Mutations in a minibinder against a Bacteroidales pyrophosphokinase

The target is 2-amino-4-hydroxy-6-hydroxymethyldihydropteridine pyrophosphokinase from Bacteroidales.

Target sequence: MNKSETLHDVYLGLGSNLGDKVELLMSAVRNIQIRIGHVEALSPLYETLPEGFESDNTFVNAACLVKTKLSAEEVLECTQLIERELGRRSKSVNEVYSDRCIDIDILLYDSSIVELPHLIIPHKHLHERKFVLQPLSDIASEIVHPIIGKTIFQLNDELKSY

Starting minibinder sequence: MKKRKFLIVFPRLDGGYLVSPYIPENIELEPGERVYTDEDGNEVVVGIFDLDPEEEEKFDSMSDEEFDELAKKYFEKYKERQRKRKKQ

The two are predicted to dock like this:
């Protein structure tokens, strides 16, 4: 089934905690369309507080579904390129040095299990983080986690806010 | 305290659009347009919209069909602003 003509379902997690967070996420989505593939769905964008303390600096998180012909490693190369390009723009806006203003994580690639030193799919902490599961559940509730064997809906429903 | 929700309208490469709610915690967005340049050097305009009070009240209970109608409404508003913004 993994021929060069086959489109793969890739779920990406997006997060930003610096600069104009919404514009950065949307710029990431645009660059994903250019470099990776068609964005089929984009979840709500959730503003969240960092865990464990009070802060004025929040995160904005979302998830998207991308249809791509790229392999999982090719997707990783593209997400890293996008992160670097958008991080460079963030430095010019922020007088205080910061290397990263956006994170793009591969959450799922189809029902695949990938265990490489630099690439773990499903994402290692996918099932443990509400800021990942909530947006992912909005667009992928019926998808089954290939290792755990539960749907994204079940994982999200079982995870309490802490 | 009631948290205001916003809709974000973003054009796709294929001529379609993405409409996504913004769910705030501490910081509400400023409605308006945000402009940036993509990797190919193209200008991209993102629309940020407040919901009407009636829409805000029923947002959490909207069906998928009702949300699709809401999204179409705001995409039309987005397109109107684009025509006026540049007079192109």
């Amino acid at each position: 089934m993994n021929k060069s003509e086959t489109l793969h379902d890739v779920y990406l997690g997006l997060g930003s905690n610096l600069g104009d967070k919404v514009e950065l996420l949307m710029s990431a989505v645009r660059n994903i369309q250019i470099r990776i593939g068609h964005v089929e769905a984009l979840s709500p964008l959730y503003e969240t507080l960092p865990e464990g303390f009070e802060s004025d600096n929040t995160f904005v998180n979302a998830a998207c579904l991308v249809k791509t012909k790229l392999s999982a490693e090719e997707v990783l190369e593209c997400t890293q390129l996008i992160e670097r390009e958008l991080g460079r723009r963030s430095k010019s806006v922020n007088e205080v040095y910061s290397d990263r203003c956006i994170d793009i994580d591969i959450l799922l690639y189809d029902s695949s299990i990938v265990e490489l030193p630099h690439l773990i799919i499903p994402h290692k902490h996918l099932h443990e983080r509400k800021f990942v599961l909530q947006p992912l559940s909005d667009i992928a509730s019926e998808i089954v986690h290939p290792i755990i064997g539960k749907t994204i809906f079940q994982l999200n429903d079982e995870l309490k806010s802490y | 305290m009631k948290k205001r929700k916003f809709l974000i309208v973003f054009p796709r490469l294929d001529g379609g659009y993405l409409v996504s709610p913004y769910i705030p915690e501490n910081i509400e967005l400023e409605p308006g347009e945000r402009v940036y340049t993509d990797e190919d050097g193209n200008e991209v305009v993102v629309g940020i919209f407040d919901l009407d009070p009636e829409e805000e009240e029923k947002f959490d209970s909207m069906s998928d069909e009702e949300f699709d109608e809401l999204a179409k409404k705001y995409f039309e508003k987005y397109k109107e602003r684009q025509r006026k913004r540049k007079k192109q």

All structures and binding effects here are model predictions, and experiments might show something different.

Variant 1. With leucine in place of the binder's Ile8 and alanine in place of its Val46, predicted affinity is much lower. Leu8 trades target Met26 for target Leu45, while Ala46 only grazes Met26. Binder Asn26 and Ile27 also lose their backbone hydrogen bonds to target Glu47, suggesting that the disturbance spreads to the binder's loop. The starting design remains the parent sequence.

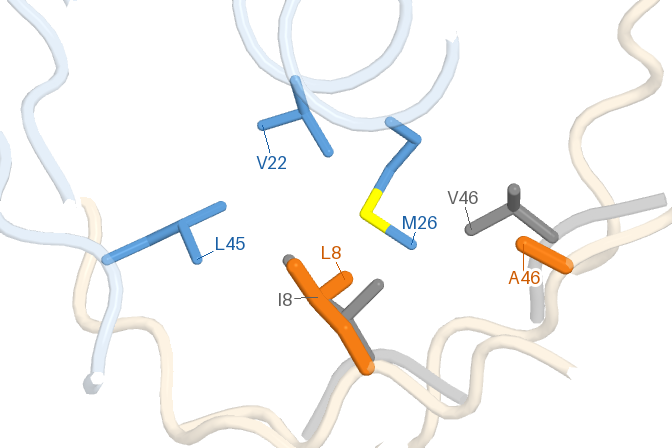
Leu8 and Ala46 with target Val22, Met26 and Leu45, showing old side chains in gray, new ones in orange and target residues in blue. In every panel, a dashed line is a polar contact in that particular model; the text goes by what most predictions agree on, which may be fewer bonds.

Variant 2. Phenylalanine in place of Leu13 and glutamate in place of Pro24 make predicted affinity much lower. Leu13 in the parent lies against target Arg30, Gln33 and Ile34, and Pro24 skims target Glu47. The variant cannot be placed reliably, so crowding by the ring and repulsion between the glutamates are only possible causes.

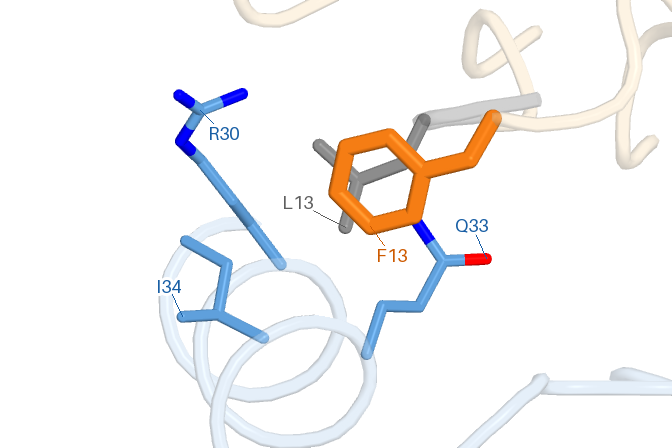
Phenylalanine in place of Leu13, with target Arg30, Gln33 and Ile34.

Variant 3. The binder takes tyrosine in place of Ile8 and methionine in place of Ile23, and predicted affinity is far lower. The parent's Ile8 meets target Met26, while Ile23 pairs its backbone with target Leu45 and Glu47 and leans on Tyr46. Losing these branched side chains may unsettle the fit, but no dependable binding mode emerges to show how.

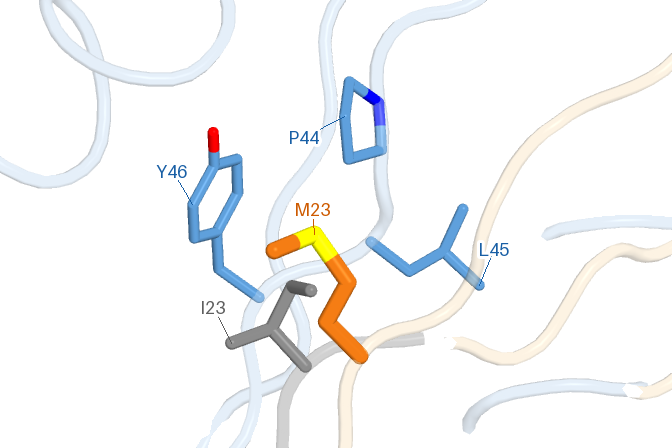
Methionine in place of Ile23, with target Pro44, Leu45 and Tyr46.

Variant 4. Isoleucine in place of Ser20, with histidine in place of Pro24, leaves predicted affinity about the same. Ile20 exchanges serine's hydrogen bonds to the backbone of target Leu42 and Ser43 for nonpolar contact with Leu42, Pro44 and Leu45. His24 hydrogen-bonds to target Glu47. The binder shifts and its Leu13 leaves target Arg30 and Ile34, so gains and losses may cancel. Neither mutation is kept.

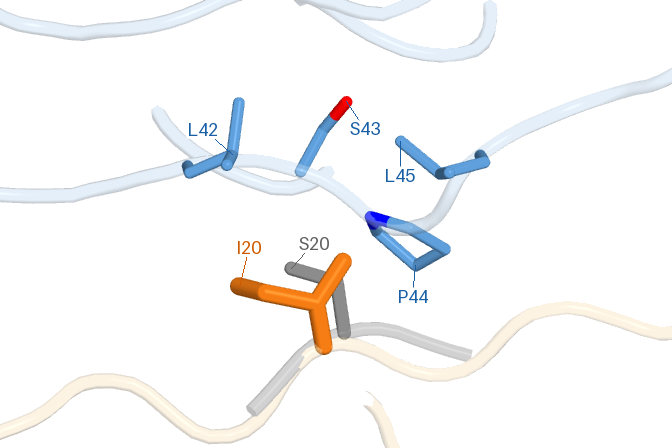
Isoleucine in place of Ser20, with target Leu42, Ser43, Pro44 and Leu45.

Variant 5. With phenylalanine in place of Tyr22 and lysine in place of Val35, predicted affinity is higher. The ring keeps target Val22, Leu45 and Glu47, swaps Val60 for Tyr46, and gives up its hydrogen bond to Glu47. This largely nonpolar patch may have little need of a hydroxyl. Lys35, like the valine, makes no lasting target contact, though its contribution cannot be excluded. This variant becomes the parent sequence.

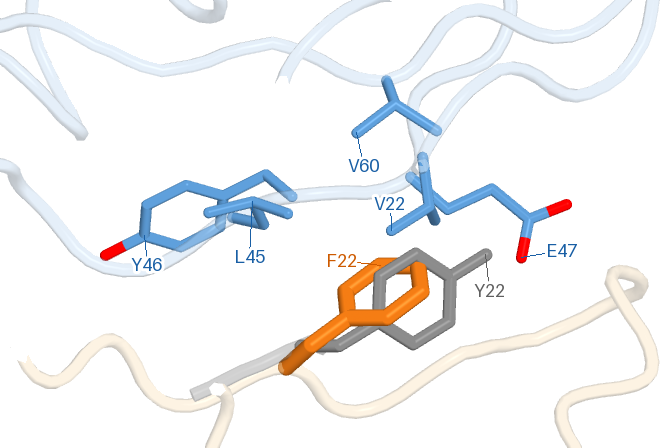
Phenylalanine in place of Tyr22, with target Val22, Leu45, Tyr46, Glu47 and Val60.

Variant 6. Lysine in place of Glu25 and aspartate in place of Ile27 give lower predicted affinity. Lys25 keeps the backbone hydrogen bond to target Glu47 and also rests against it. Asp27 loses both isoleucine's packing and its backbone bond there, and puts a negative charge beside that glutamate, a plausible source of the loss.

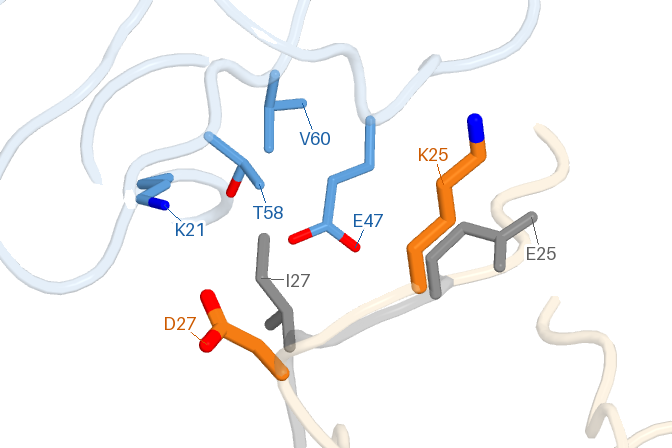
Asp27 and Lys25 of the binder, with target Lys21, Glu47, Thr58 and Val60.

Variant 7. When the binder has tryptophan in place of Phe10 and tyrosine in place of Glu25, predicted affinity is lower. Trp10 retains target Met26 but exchanges Leu42 for Val29. Tyr25 keeps its backbone bond and adds contact with target Glu47 and Leu49. Binder Phe22 and Asp40 lose target Tyr46 and Ile34, respectively, so the larger rings may cost fit elsewhere.

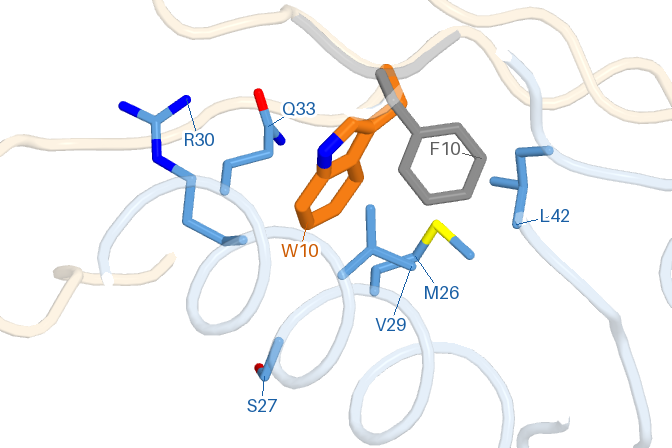
Tryptophan in place of Phe10, with target Met26, Ser27, Val29, Arg30, Gln33 and Leu42.

Variant 8. This variant has leucine in place of Arg12 and aspartate in place of Asn26, and its predicted affinity is much lower. Arg12 lies along target His38 and hydrogen-bonds to the backbone of Val39 and Glu40, whereas leucine only brushes this area. Asp26 keeps its backbone bond to target Glu47. The binder shifts, and its Phe10 and Leu18 leave target Leu42, perhaps because the arginine helps position it.

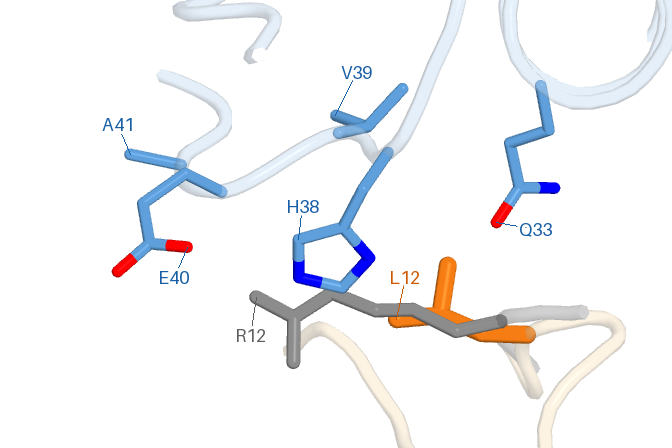
Leucine in place of Arg12, with target Gln33, His38, Val39, Glu40 and Ala41.

Variant 9. Isoleucine in place of Leu13, together with leucine in place of Phe22, yields far lower predicted affinity. Ile13 keeps the same neighbors but loses the backbone hydrogen bond to target Gln33. Leu22 holds only target Leu45, giving up Val22, Tyr46 and Glu47. The salt bridge from binder Arg34 to target Asp20 also goes, suggesting a looser fit overall.

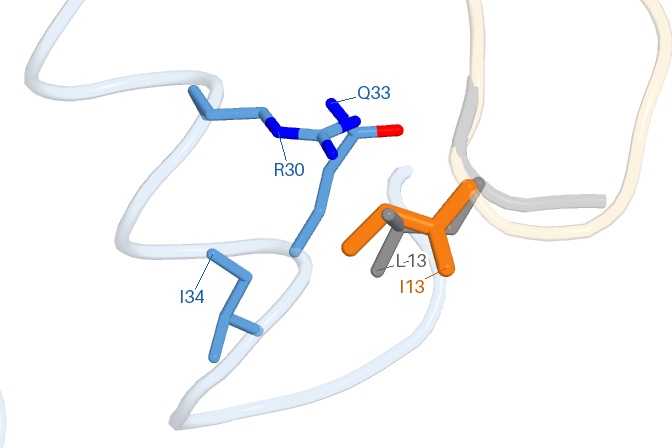
Isoleucine in place of Leu13, with target Arg30, Gln33 and Ile34.

Variant 10. With asparagine in place of Asp14 and arginine in place of Ile27, predicted affinity is much lower. The parent's Asp14 hardly reaches target His38, while Ile27 sits against target Glu47. The variant's placement is too uncertain to reveal new contacts. Since aspartate at 27 also accompanies a loss, isoleucine's shape may matter more than a complementary charge.

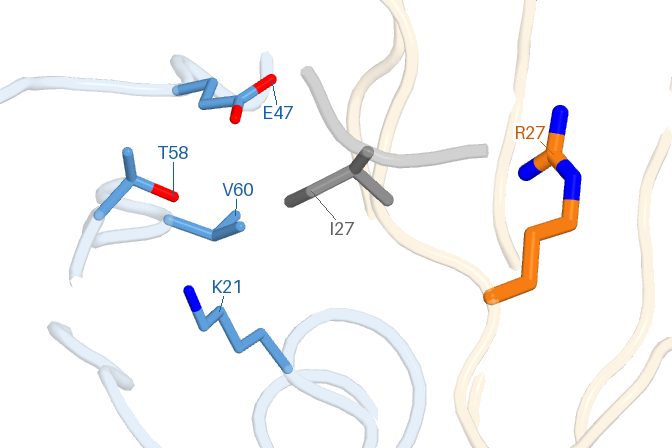
Arginine in place of Ile27, with target Lys21, Glu47, Thr58 and Val60, the variant being overlaid on the parent's pose.

Variant 11. Glycine in place of Asn26 and glutamate in place of Asn42 leave predicted affinity lower. Gly26 preserves the backbone bond to target Glu47, and Glu42 gains only a glancing contact with target Arg30. Binder Phe22 loses target Tyr46. Glycine may make the loop too flexible, but the contacts offer no clear explanation.

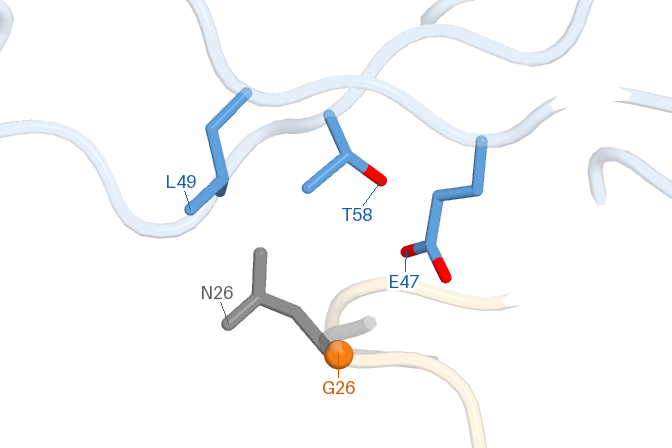
Glycine in place of Asn26, with target Glu47, Leu49 and Thr58.

Variant 12. Given asparagine in place of Arg12 and valine in place of Phe22, the binder has much lower predicted affinity. Asn12 hydrogen-bonds to target Gln33 instead of reaching His38, Val39 and Glu40, and binder Leu13 loses its own bond to Gln33. Binder Val22 contacts only target Leu45. Both side chains may be too short to span their sites.

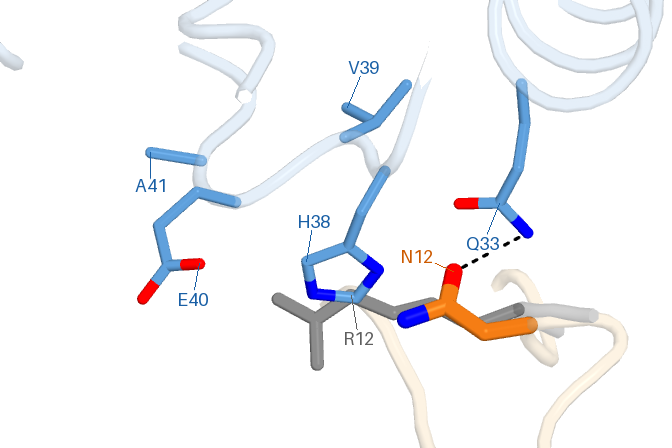
Asparagine in place of Arg12, with target Gln33, His38, Val39, Glu40 and Ala41.

Variant 13. With leucine in place of Phe22 and methionine in place of Val46, predicted affinity is essentially unchanged. Leu22 loses target Tyr46 and Glu47 but holds Val22 and Leu45, and Met46 meets target Met26 as the valine does. Leucine is thus tolerated at 22 in this setting, which casts suspicion on Ile13 in variant 9, although Met46 could be compensating. The parent sequence stays as it is.

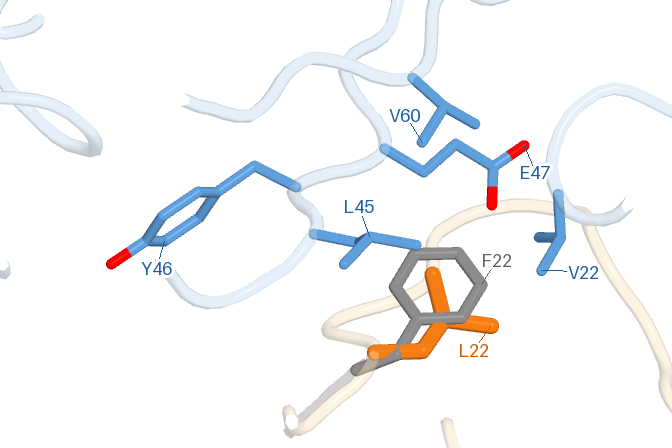
Leucine in place of Phe22, with target Val22, Leu45, Tyr46, Glu47 and Val60.

Variant 14. Threonine in place of Ile8 and phenylalanine in place of Glu39 result in far lower predicted affinity. In the parent, Ile8 lightly touches target Val22, Met26 and Leu45, and Glu39 forms a salt bridge with target Arg35 despite nearby Glu85. Phenylalanine cannot supply that charge and threonine is less hydrophobic. Either could matter, but the modelled complex is too doubtful to tell.

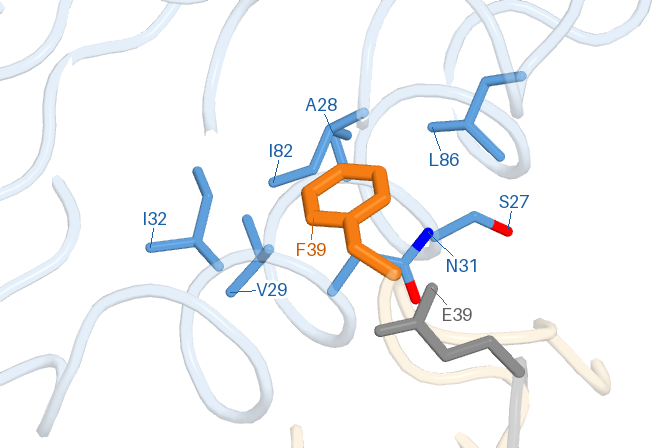
Phenylalanine in place of Glu39, with target Ser27, Ala28, Val29, Asn31, Ile32, Ile82 and Leu86, the variant being overlaid on the parent's pose.

Variant 15. With lysine in place of Pro11 and isoleucine in place of Leu18, predicted affinity is much lower. The parent's Pro11 skims target Arg30 and Gln33, and Leu18 nestles against target Val39, Ala41 and Leu42. No trustworthy arrangement is found for the variant. A positive charge near Arg30 or altered branching at 18 might be responsible.

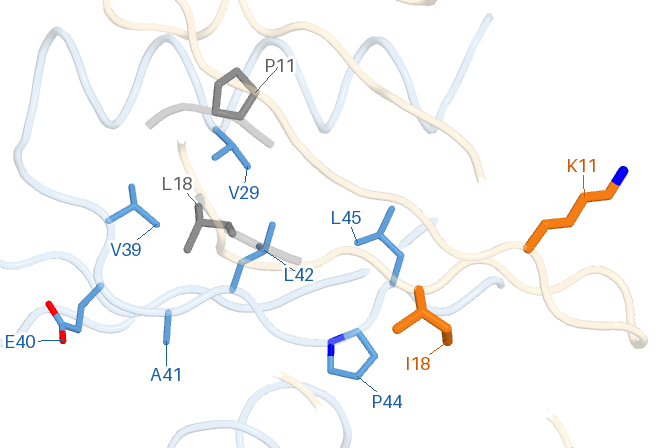
Ile18 and Lys11 of the binder, with target Val29, Val39, Glu40, Ala41, Leu42, Pro44 and Leu45, the variant being overlaid on the parent's pose.

Variant 16. Leucine in place of Asn26 and alanine in place of Tyr36 make predicted affinity higher. Leu26 keeps the backbone bond to target Glu47 and adds packing against Leu49 and Thr58. Ala36 still meets target Met26 and Ser27, without tyrosine's hydrogen bond to Met26 or contact with Arg30. Its small size may let the target's helix approach, since binder Phe10 and Pro11 now engage Arg30, although Arg12 loses its hydrogen bonds. Neither mutation can be credited alone, and both are kept.

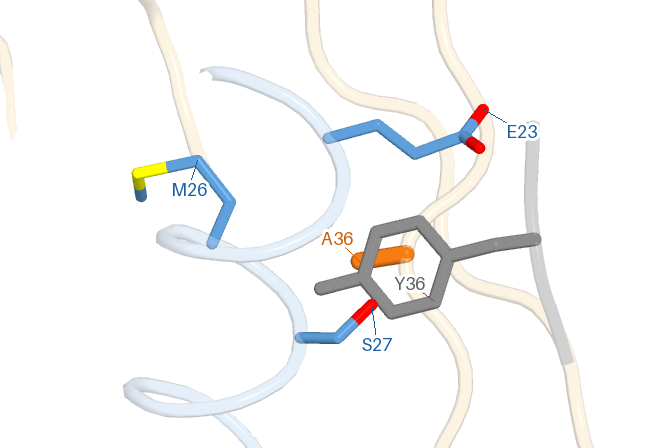
Alanine in place of Tyr36, with target Glu23, Met26 and Ser27, the parent being overlaid on the new pose.

Variant 16 is the best design overall, with a confidently modelled interface and higher predicted affinity than the start. It carries Phe22, Leu26, Lys35 and Ala36.

Final sequence: MKKRKFLIVFPRLDGGYLVSPFIPELIELEPGERKATDEDGNEVVVGIFDLDPEEEEKFDSMSDEEFDELAKKYFEKYKERQRKRKKQ

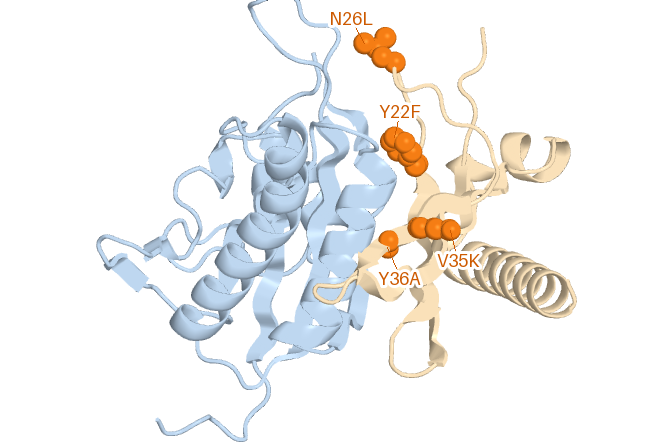
The whole final complex, with the target in pale blue, the binder in pale orange and side chains that differ from the start as orange spheres.

The predictions favor a binder that covers the target's helix from Val22 to Ile34 with nonpolar side chains: Ile8, Phe10, Leu13, a small Ala36, Val44 and Val46. Binder Leu18 covers target Val39 and Leu42. Along the target's Leu45 to Glu47 stretch, the favored arrangement has backbone hydrogen bonds from binder Pro21 and residues 25 to 27, phenylalanine at 22, and hydrophobic Leu26 and Ile27. At the edges, binder Arg34 and Glu39 complement target Asp20 and Arg35. The long Arg12 beside target His38 appears worth keeping, though its hydrogen bonds are not essential in the final model.

The predictions argue against shortening Arg12, replacing Ile8 or Leu13 even with their isomers, and putting either charge at 27. Because every variant combines mutations, these preferences are inferences rather than isolated effects.